Reading the interface between a nanobody and an Hpt domain

The target is an Hpt domain-containing protein from Treponema phagedenis, and the sequence shown may be one domain of it.

Target sequence: MSMDKSTVLNASLALERLGGDTEIYDSLRKTFLEVYANDIEKSLKPVFSLPVSELFSDAEAAHVTHQLKGAALSIGAEKLGNLASEINNLLREQHTSTEQLIEQLTAMLNDLRKYYAQTRAALQA

Starting nanobody: QVQLVESGGGLVQAGGSLRLSCAASGSISDAFQIGWYRQAPGKQRELVAAIFFGDLIVYADSVKGRFTLSRDNAKNTVYLQMNSLKPEDTAVYYCNVQTDRSYWGQGTQVTVSS

Folding the sequences together gives this model.
Amino acid sequence: MSMDKSTVLNASLALERLGGDTEIYDSLRKTFLEVYANDIEKSLKPVFSLPVSELFSDAEAAHVTHQLKGAALSIGAEKLGNLASEINNLLREQHTSTEQLIEQLTAMLNDLRKYYAQTRAALQA
Amino acid sequence: QVQLVESGGGLVQAGGSLRLSCAASGSISDAFQIGWYRQAPGKQRELVAAIFFGDLIVYADSVKGRFTLSRDNAKNTVYLQMNSLKPEDTAVYYCNVQTDRSYWGQGTQVTVSS
């Protein structure tokens, strides 16, 4: 395992990937805060505008969780990025819903809201 | 298991152009960072250009306006168009793809003669 999945924000890791370029990192931080607003339901509308059961057949839901994964990991938001990855994997691997999958995804989405808020707070501190 | 194959390096006169290609042998759909690094003799490896967030492209200051990064998603390939090359651009250029793991190519030599 090459990344710490439990860390809310590991800016040192993200900077290392950028060769220590703080100006690029600051640009990525600012871009993340502009793209991913306080209200997760606005930023990830395809995920939060449909019943959970419909997400398993929704290509846009899979797309935006993939985008969130990339954006989060690029700035060192490891906890958020890894959860987005798990959600994206679940959506890509399953194309029909079951009661068990709906319950699993619902729990993951509750965690996503929490990790999202934690990440934004860490970036603004 | 992703293998990255760089091509397009070589010897070129200052002011000339080269286009580097990086083709992935496996899916890179999970990549959160795709781009190019370079390492000149006696220097540390540095970022040249990368795609973040799926479509945000950043460049090192030393190459802005001269280099253009692009990708062809259908071919799992990333390109670096290098124009107005300078002797200072001489380096081994490495393709990098970051998913849950970091994948690197073997590098391609770019040599710019004055």

The site is mostly helical, combining nonpolar target residues such as L18, I24, L28 and L73 with charged ones such as R17, K69 and R92. Residues are numbered sequentially along each chain, not by an antibody scheme.

All structures and outcomes here come from computation, and no affinity has been measured. Each mutant carries one or two swaps in the nanobody and is compared with the parent sequence, meaning the best design so far.

1. Q: What does Q33M do in CDR1? A: Predicted affinity is about the same. Q33 only grazes the target's R17, so there may be little to lose. The methionine mutant cannot be placed reliably, which leaves its contacts uncertain, and the parent sequence stays.

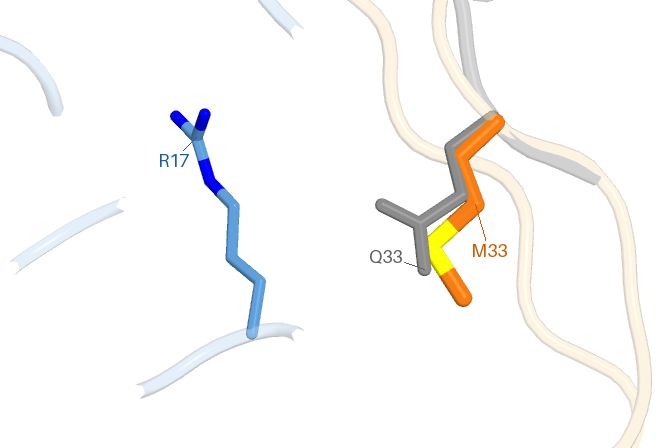
Q33M laid onto the parent's pose near target R17, with the old side chain gray, the new one orange and target residues blue. Here and below, any dashes link polar atoms that lie close in one sampled model; a bond that most other predictions lack is treated as absent in the text.

2. Q: How does D30E+F32Q, also in CDR1, fare? A: It scores level with the parent sequence and is not kept. D30 has a backbone hydrogen bond to target K69 and a salt bridge with R92, while the binder's F32 rests against target G70 and L73. Neither replacement holds a lasting contact. The nanobody adopts a different pose, so the tie says little about these positions in the original one.

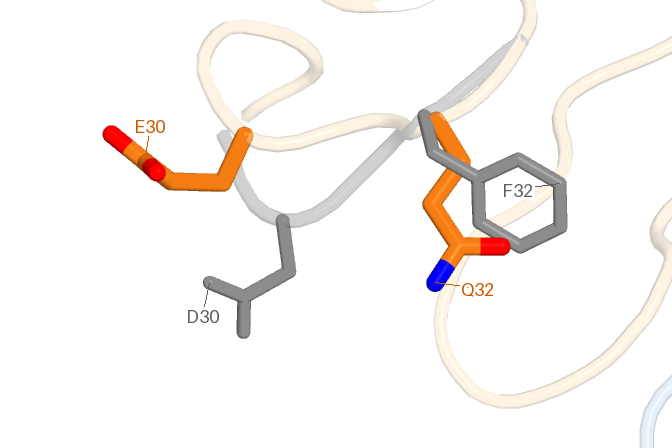
D30E+F32Q, with the old binder laid onto the new pose and no target residue close enough to draw.

3. Q: What follows from S29R+V58L, in CDR1 and CDR2? A: The mutant is predicted to bind far more tightly and becomes the parent sequence. R29 keeps serine's backbone hydrogen bond to target H66. V58 touches only target I24, whereas the longer leucine also reaches S27 and L28. The binder's L47 gains target L18, and its F52 gains I24. Fuller nonpolar packing is a plausible cause, though the pair does not separate the swaps.

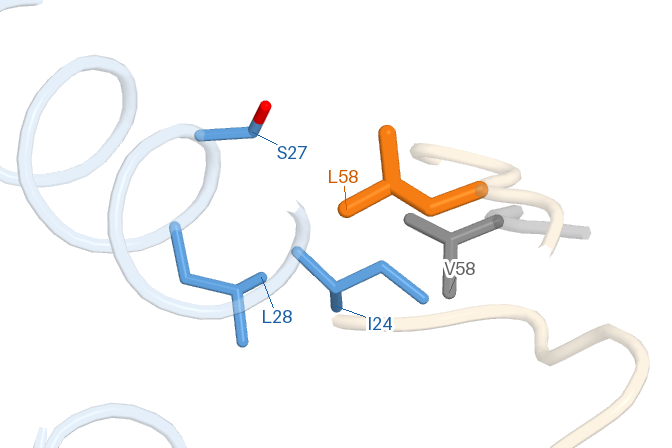
V58L beside target I24, S27 and L28.

4. Q: What happens with F52D+L56P in CDR2? A: Predicted affinity falls sharply, and no dependable pose emerges. In the parent, F52 covers target L18, I24 and L28, and L56 lies against T31. Aspartate would bring a charge to a greasy patch, and proline could distort the loop. Either might be responsible, and both are dropped.

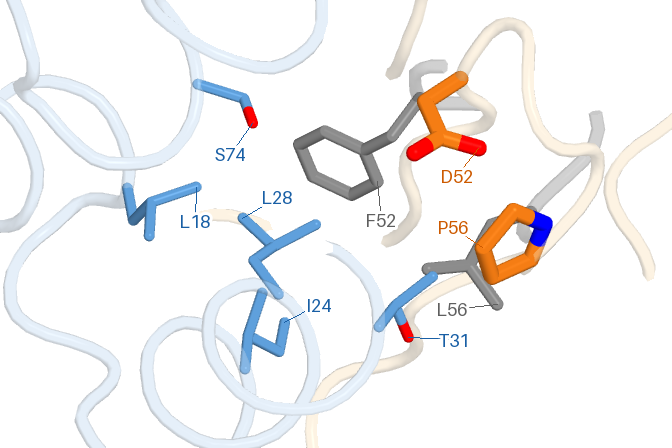
F52D+L56P laid onto the parent's pose, with target L18, I24, L28, T31 and S74.

5. Q: How does Q98Y in CDR3 compare? A: Predicted affinity rises, and the swap is carried forward. Both side chains lie against target R17, but an aromatic ring offers arginine a broad, flat partner, which may explain the gain. The binder's Q33 also picks up a hydrogen bond to the R17 backbone, while its F53 loses touch with target S74.

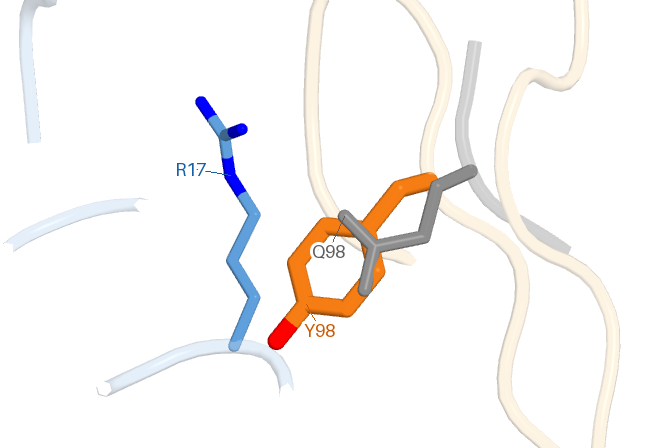
Q98Y beside target R17.

6. Q: What does F32Q do alone in CDR1? A: It scores far below the parent sequence and is discarded. The binder's F32 now spans target R17, G70, L73 and S74, and flexible, polar glutamine probably cannot replace that ring. No reliable pose is found. The earlier tie involving this swap came with another parent, a second swap and a changed pose.

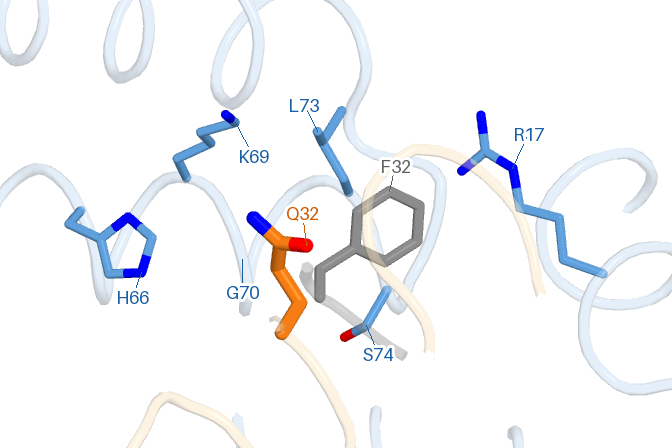
F32Q with target R17, H66, K69, G70, L73 and S74.

7. Q: And F32D at the same position? A: Predicted affinity is much lower, so phenylalanine stays. Aspartate touches target K69 and G70 and forms a salt bridge with K69, but gives up R17, L73 and S74. The binder's D30 loses its own bridge to K69 and takes over from R29 in hydrogen bonding to target H66. The new ion pair apparently cannot repay the lost ring.

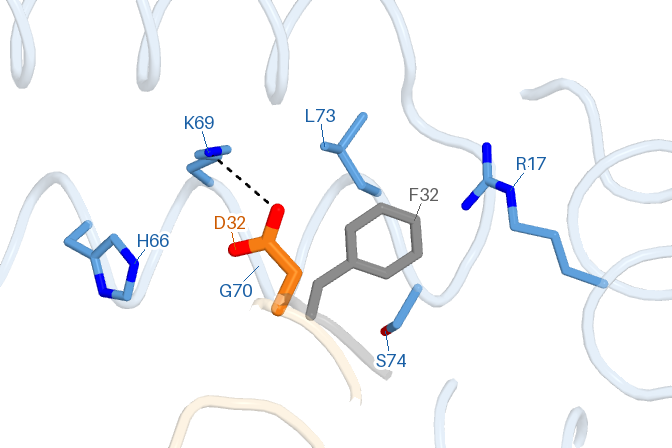
F32D with target R17, H66, K69, G70, L73 and S74.

8. Q: What comes of Y98N in CDR3? A: This mutant is predicted to bind much more weakly and is set aside. Tyrosine leans on target R17, whereas asparagine makes no persistent contact, and the binder's Q33 loses its bond to the R17 backbone. Asparagine is probably too small to cover the arginine.

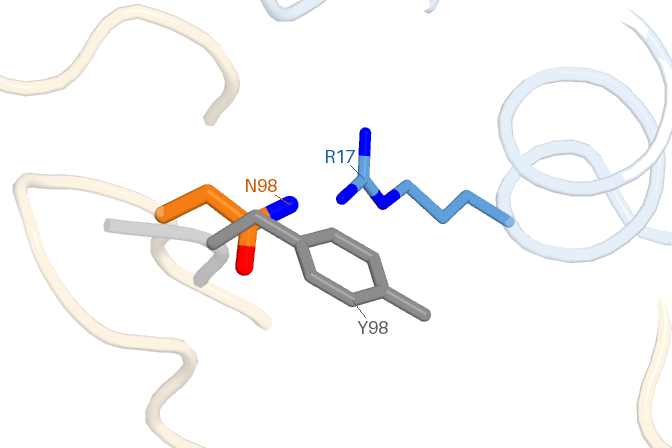
Y98N beside target R17.

9. Q: How does R29L in CDR1 fare? A: Predicted affinity drops steeply, and arginine is retained. R29 makes a backbone hydrogen bond to target H66 and lies against H66 and R92, despite sharing R92's positive charge. Leucine removes that repulsion but holds no contact, and the binder's D30 and Q33 lose their bonds to target K69 and R17. A nonpolar side chain may suit this polar edge poorly.

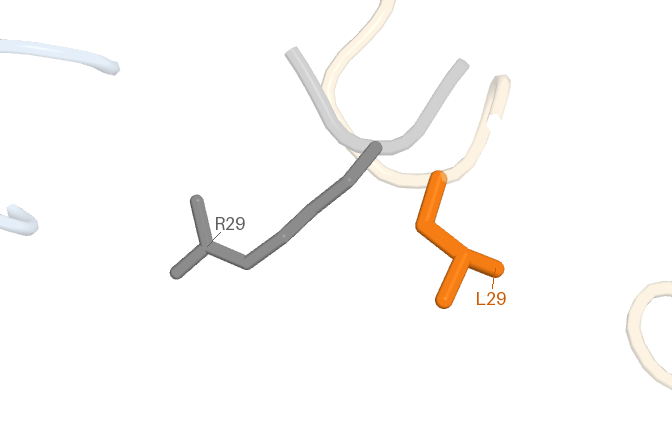
R29L, with the old binder laid onto the new pose and no target residue close enough to draw.

10. Q: What is the effect of F53M in CDR2? A: The mutant scores well below the parent sequence, a large loss, and is not kept. F53 nestles against the target's T31, F32 and A71, while methionine meets only G70. The pose shifts, and the binder's R29 and D30 lose their bonds to target H66 and K69. The ring's rigid shape seems to matter beyond its being nonpolar.

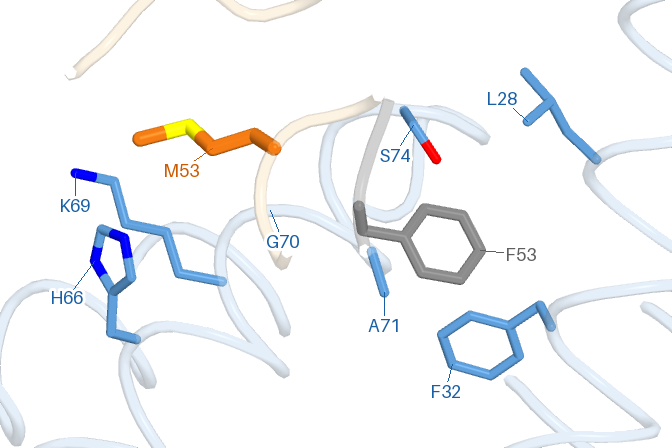
F53M with target L28, F32, H66, K69, G70, A71 and S74.

11. Q: What does G54L do in CDR2? A: It is predicted to bind more tightly and becomes the parent sequence. Glycine has no side chain and makes no lasting contact, whereas leucine reaches target V35. The neighbouring binder residue F53 also regains target S74. The gain likely comes from burying more nonpolar surface.

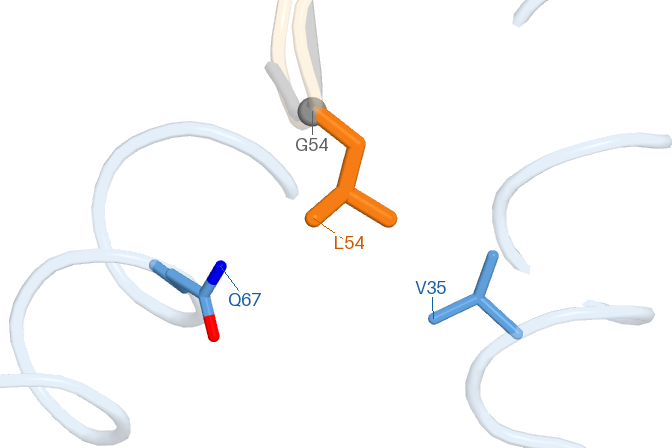
G54L near target V35 and Q67.

12. Q: How does F32Y+L54I, spanning CDR1 and CDR2, compare? A: Predicted affinity is lower, and neither swap is kept. Tyrosine preserves the contacts with target G70, L73 and S74 but loses R17. Isoleucine only brushes target T31, V35 and Q67, where leucine sits against V35. The binder's R29, D30 and Q33 lose their bonds to target H66, K69 and R17, although D30 now touches H66. The added hydroxyl, the altered branching or both could be the cause.

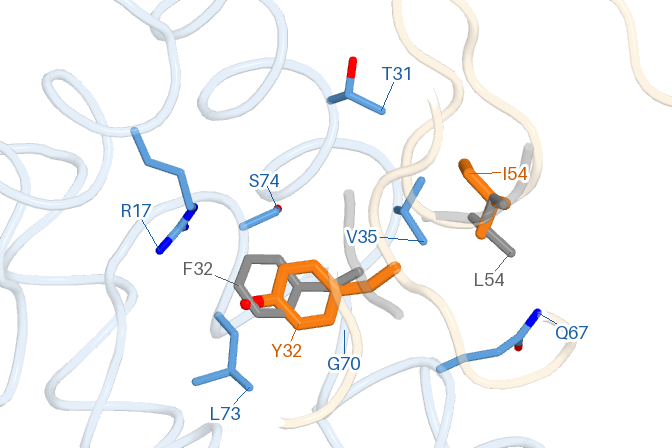
F32Y+L54I with target R17, T31, V35, Q67, G70, L73 and S74.

13. Q: What follows from R29S+L56I, in the same two loops? A: Predicted affinity is essentially unchanged, and the parent sequence stands. Serine keeps the backbone hydrogen bond to target H66, shedding both arginine's contact with R92 and the repulsion. Isoleucine meets target T31 as leucine does. Position 29 seems to accept either polar residue, which suggests that V58L supplied much of the gain in mutant 3.

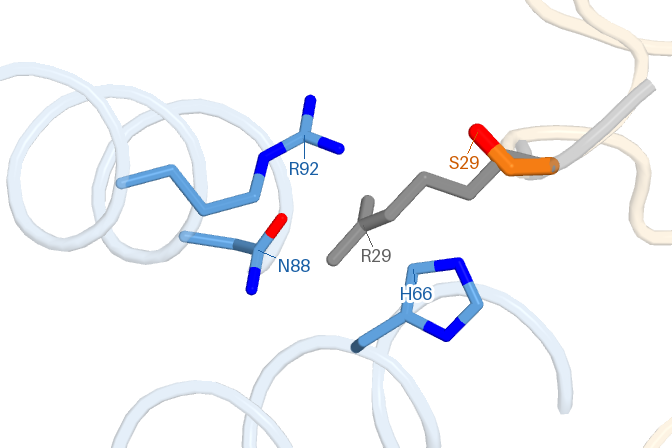
R29S near target H66, N88 and R92.

14. Q: What happens with L58Y in CDR2? A: The mutant is predicted to bind more weakly, so leucine remains. Tyrosine touches the same target residues, I24, S27 and L28. The binder's L47 loses target I24, while its Q33 gains contact with R17. The bulkier ring may disturb nearby packing, but the contacts do not fully explain the loss.

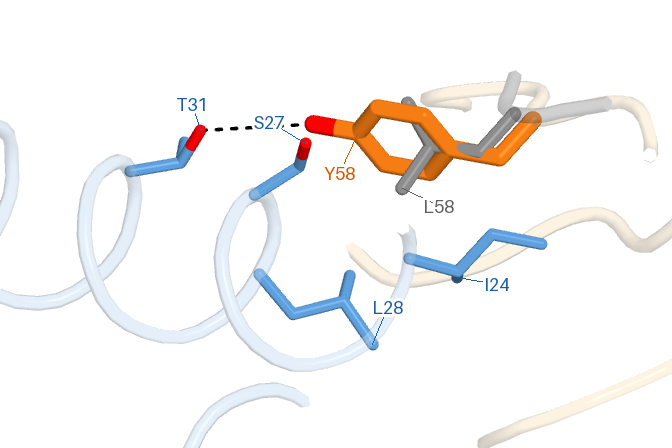
L58Y with target I24, S27, L28 and T31.

15. Q: How does L56S+Y98F, in CDR2 and CDR3, fare? A: Predicted affinity falls a long way, and the pair is dropped. Serine gives up leucine's contact with target T31, while phenylalanine still lies against R17. The binder also loses D30's salt bridge to target R92, Q33's bond to R17 and F53's contact with S74. This mutant alone cannot apportion the loss.

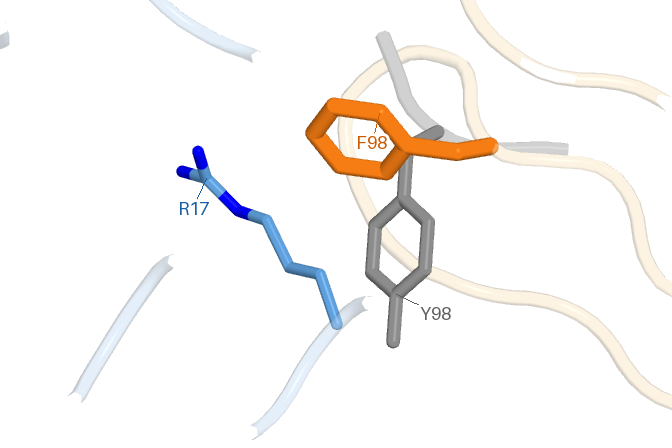
Y98F, from the double mutant, beside target R17.

16. Q: What does Y98F do alone? A: It scores about even with the parent sequence, which is retained. Either ring covers target R17, so the hydroxyl appears dispensable, as does the binder's Q33 hydrogen bond, which is lost here too. This points to L56S as the main liability in the previous mutant, probably because serine is too small and polar to cover target T31.

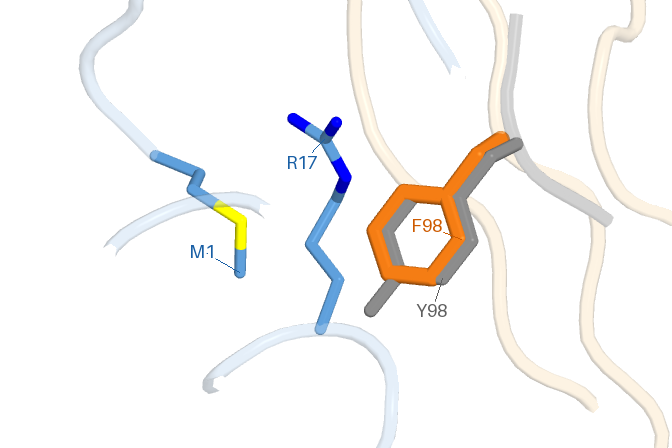
Y98F with target M1 and R17.

17. Q: What comes of D100Y in CDR3? A: Predicted affinity holds steady, and the swap is not adopted. Aspartate and tyrosine both merely skim target M3, in a loop. The position probably lies too far out for its chemistry to count.

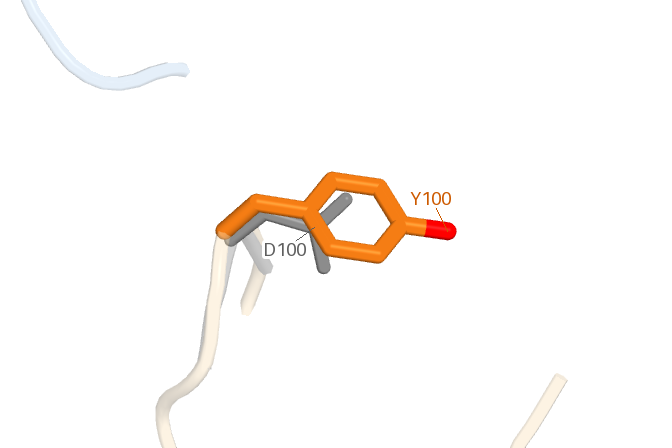
D100Y, with no target residue close enough to draw.

The best design overall is mutant 11, which carries S29R+V58L+Q98Y+G54L. It is predicted to bind far more tightly than the starting nanobody, and its interface is modelled with confidence.

Final nanobody: QVQLVESGGGLVQAGGSLRLSCAASGSIRDAFQIGWYRQAPGKQRELVAAIFFLDLILYADSVKGRFTLSRDNAKNTVYLQMNSLKPEDTAVYYCNVYTDRSYWGQGTQVTVSS

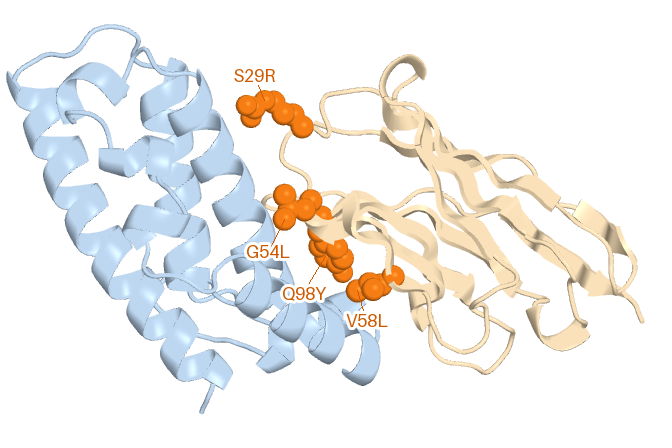
The final complex, with the target pale blue, the binder pale orange and side chains that differ from the start as orange spheres.

Against this target, the predictions favor rings and medium-sized nonpolar side chains across the helices. Phenylalanine is preferred at binder position 32, over target R17, G70, L73 and S74, and at 53, against target T31, F32, A71 and S74. The binder's F52 and L58 cover the patch around target I24 and L28, supported by framework L47, although position 52 is changed only as part of a pair. Leucine at binder position 54 reaches target V35, leucine or isoleucine at 56 covers T31, and tyrosine or phenylalanine at 98 suits R17.

At the polar edge, the predictions favor arginine or serine at binder position 29, with D30 bridging to target K69 and R92. They disfavor replacing the binder's F32 with glutamine or aspartate, F53 with methionine, or R29 with leucine, as well as small polar residues at 56 or 98, tyrosine at 58, and the pairs F52D+L56P and F32Y+L54I.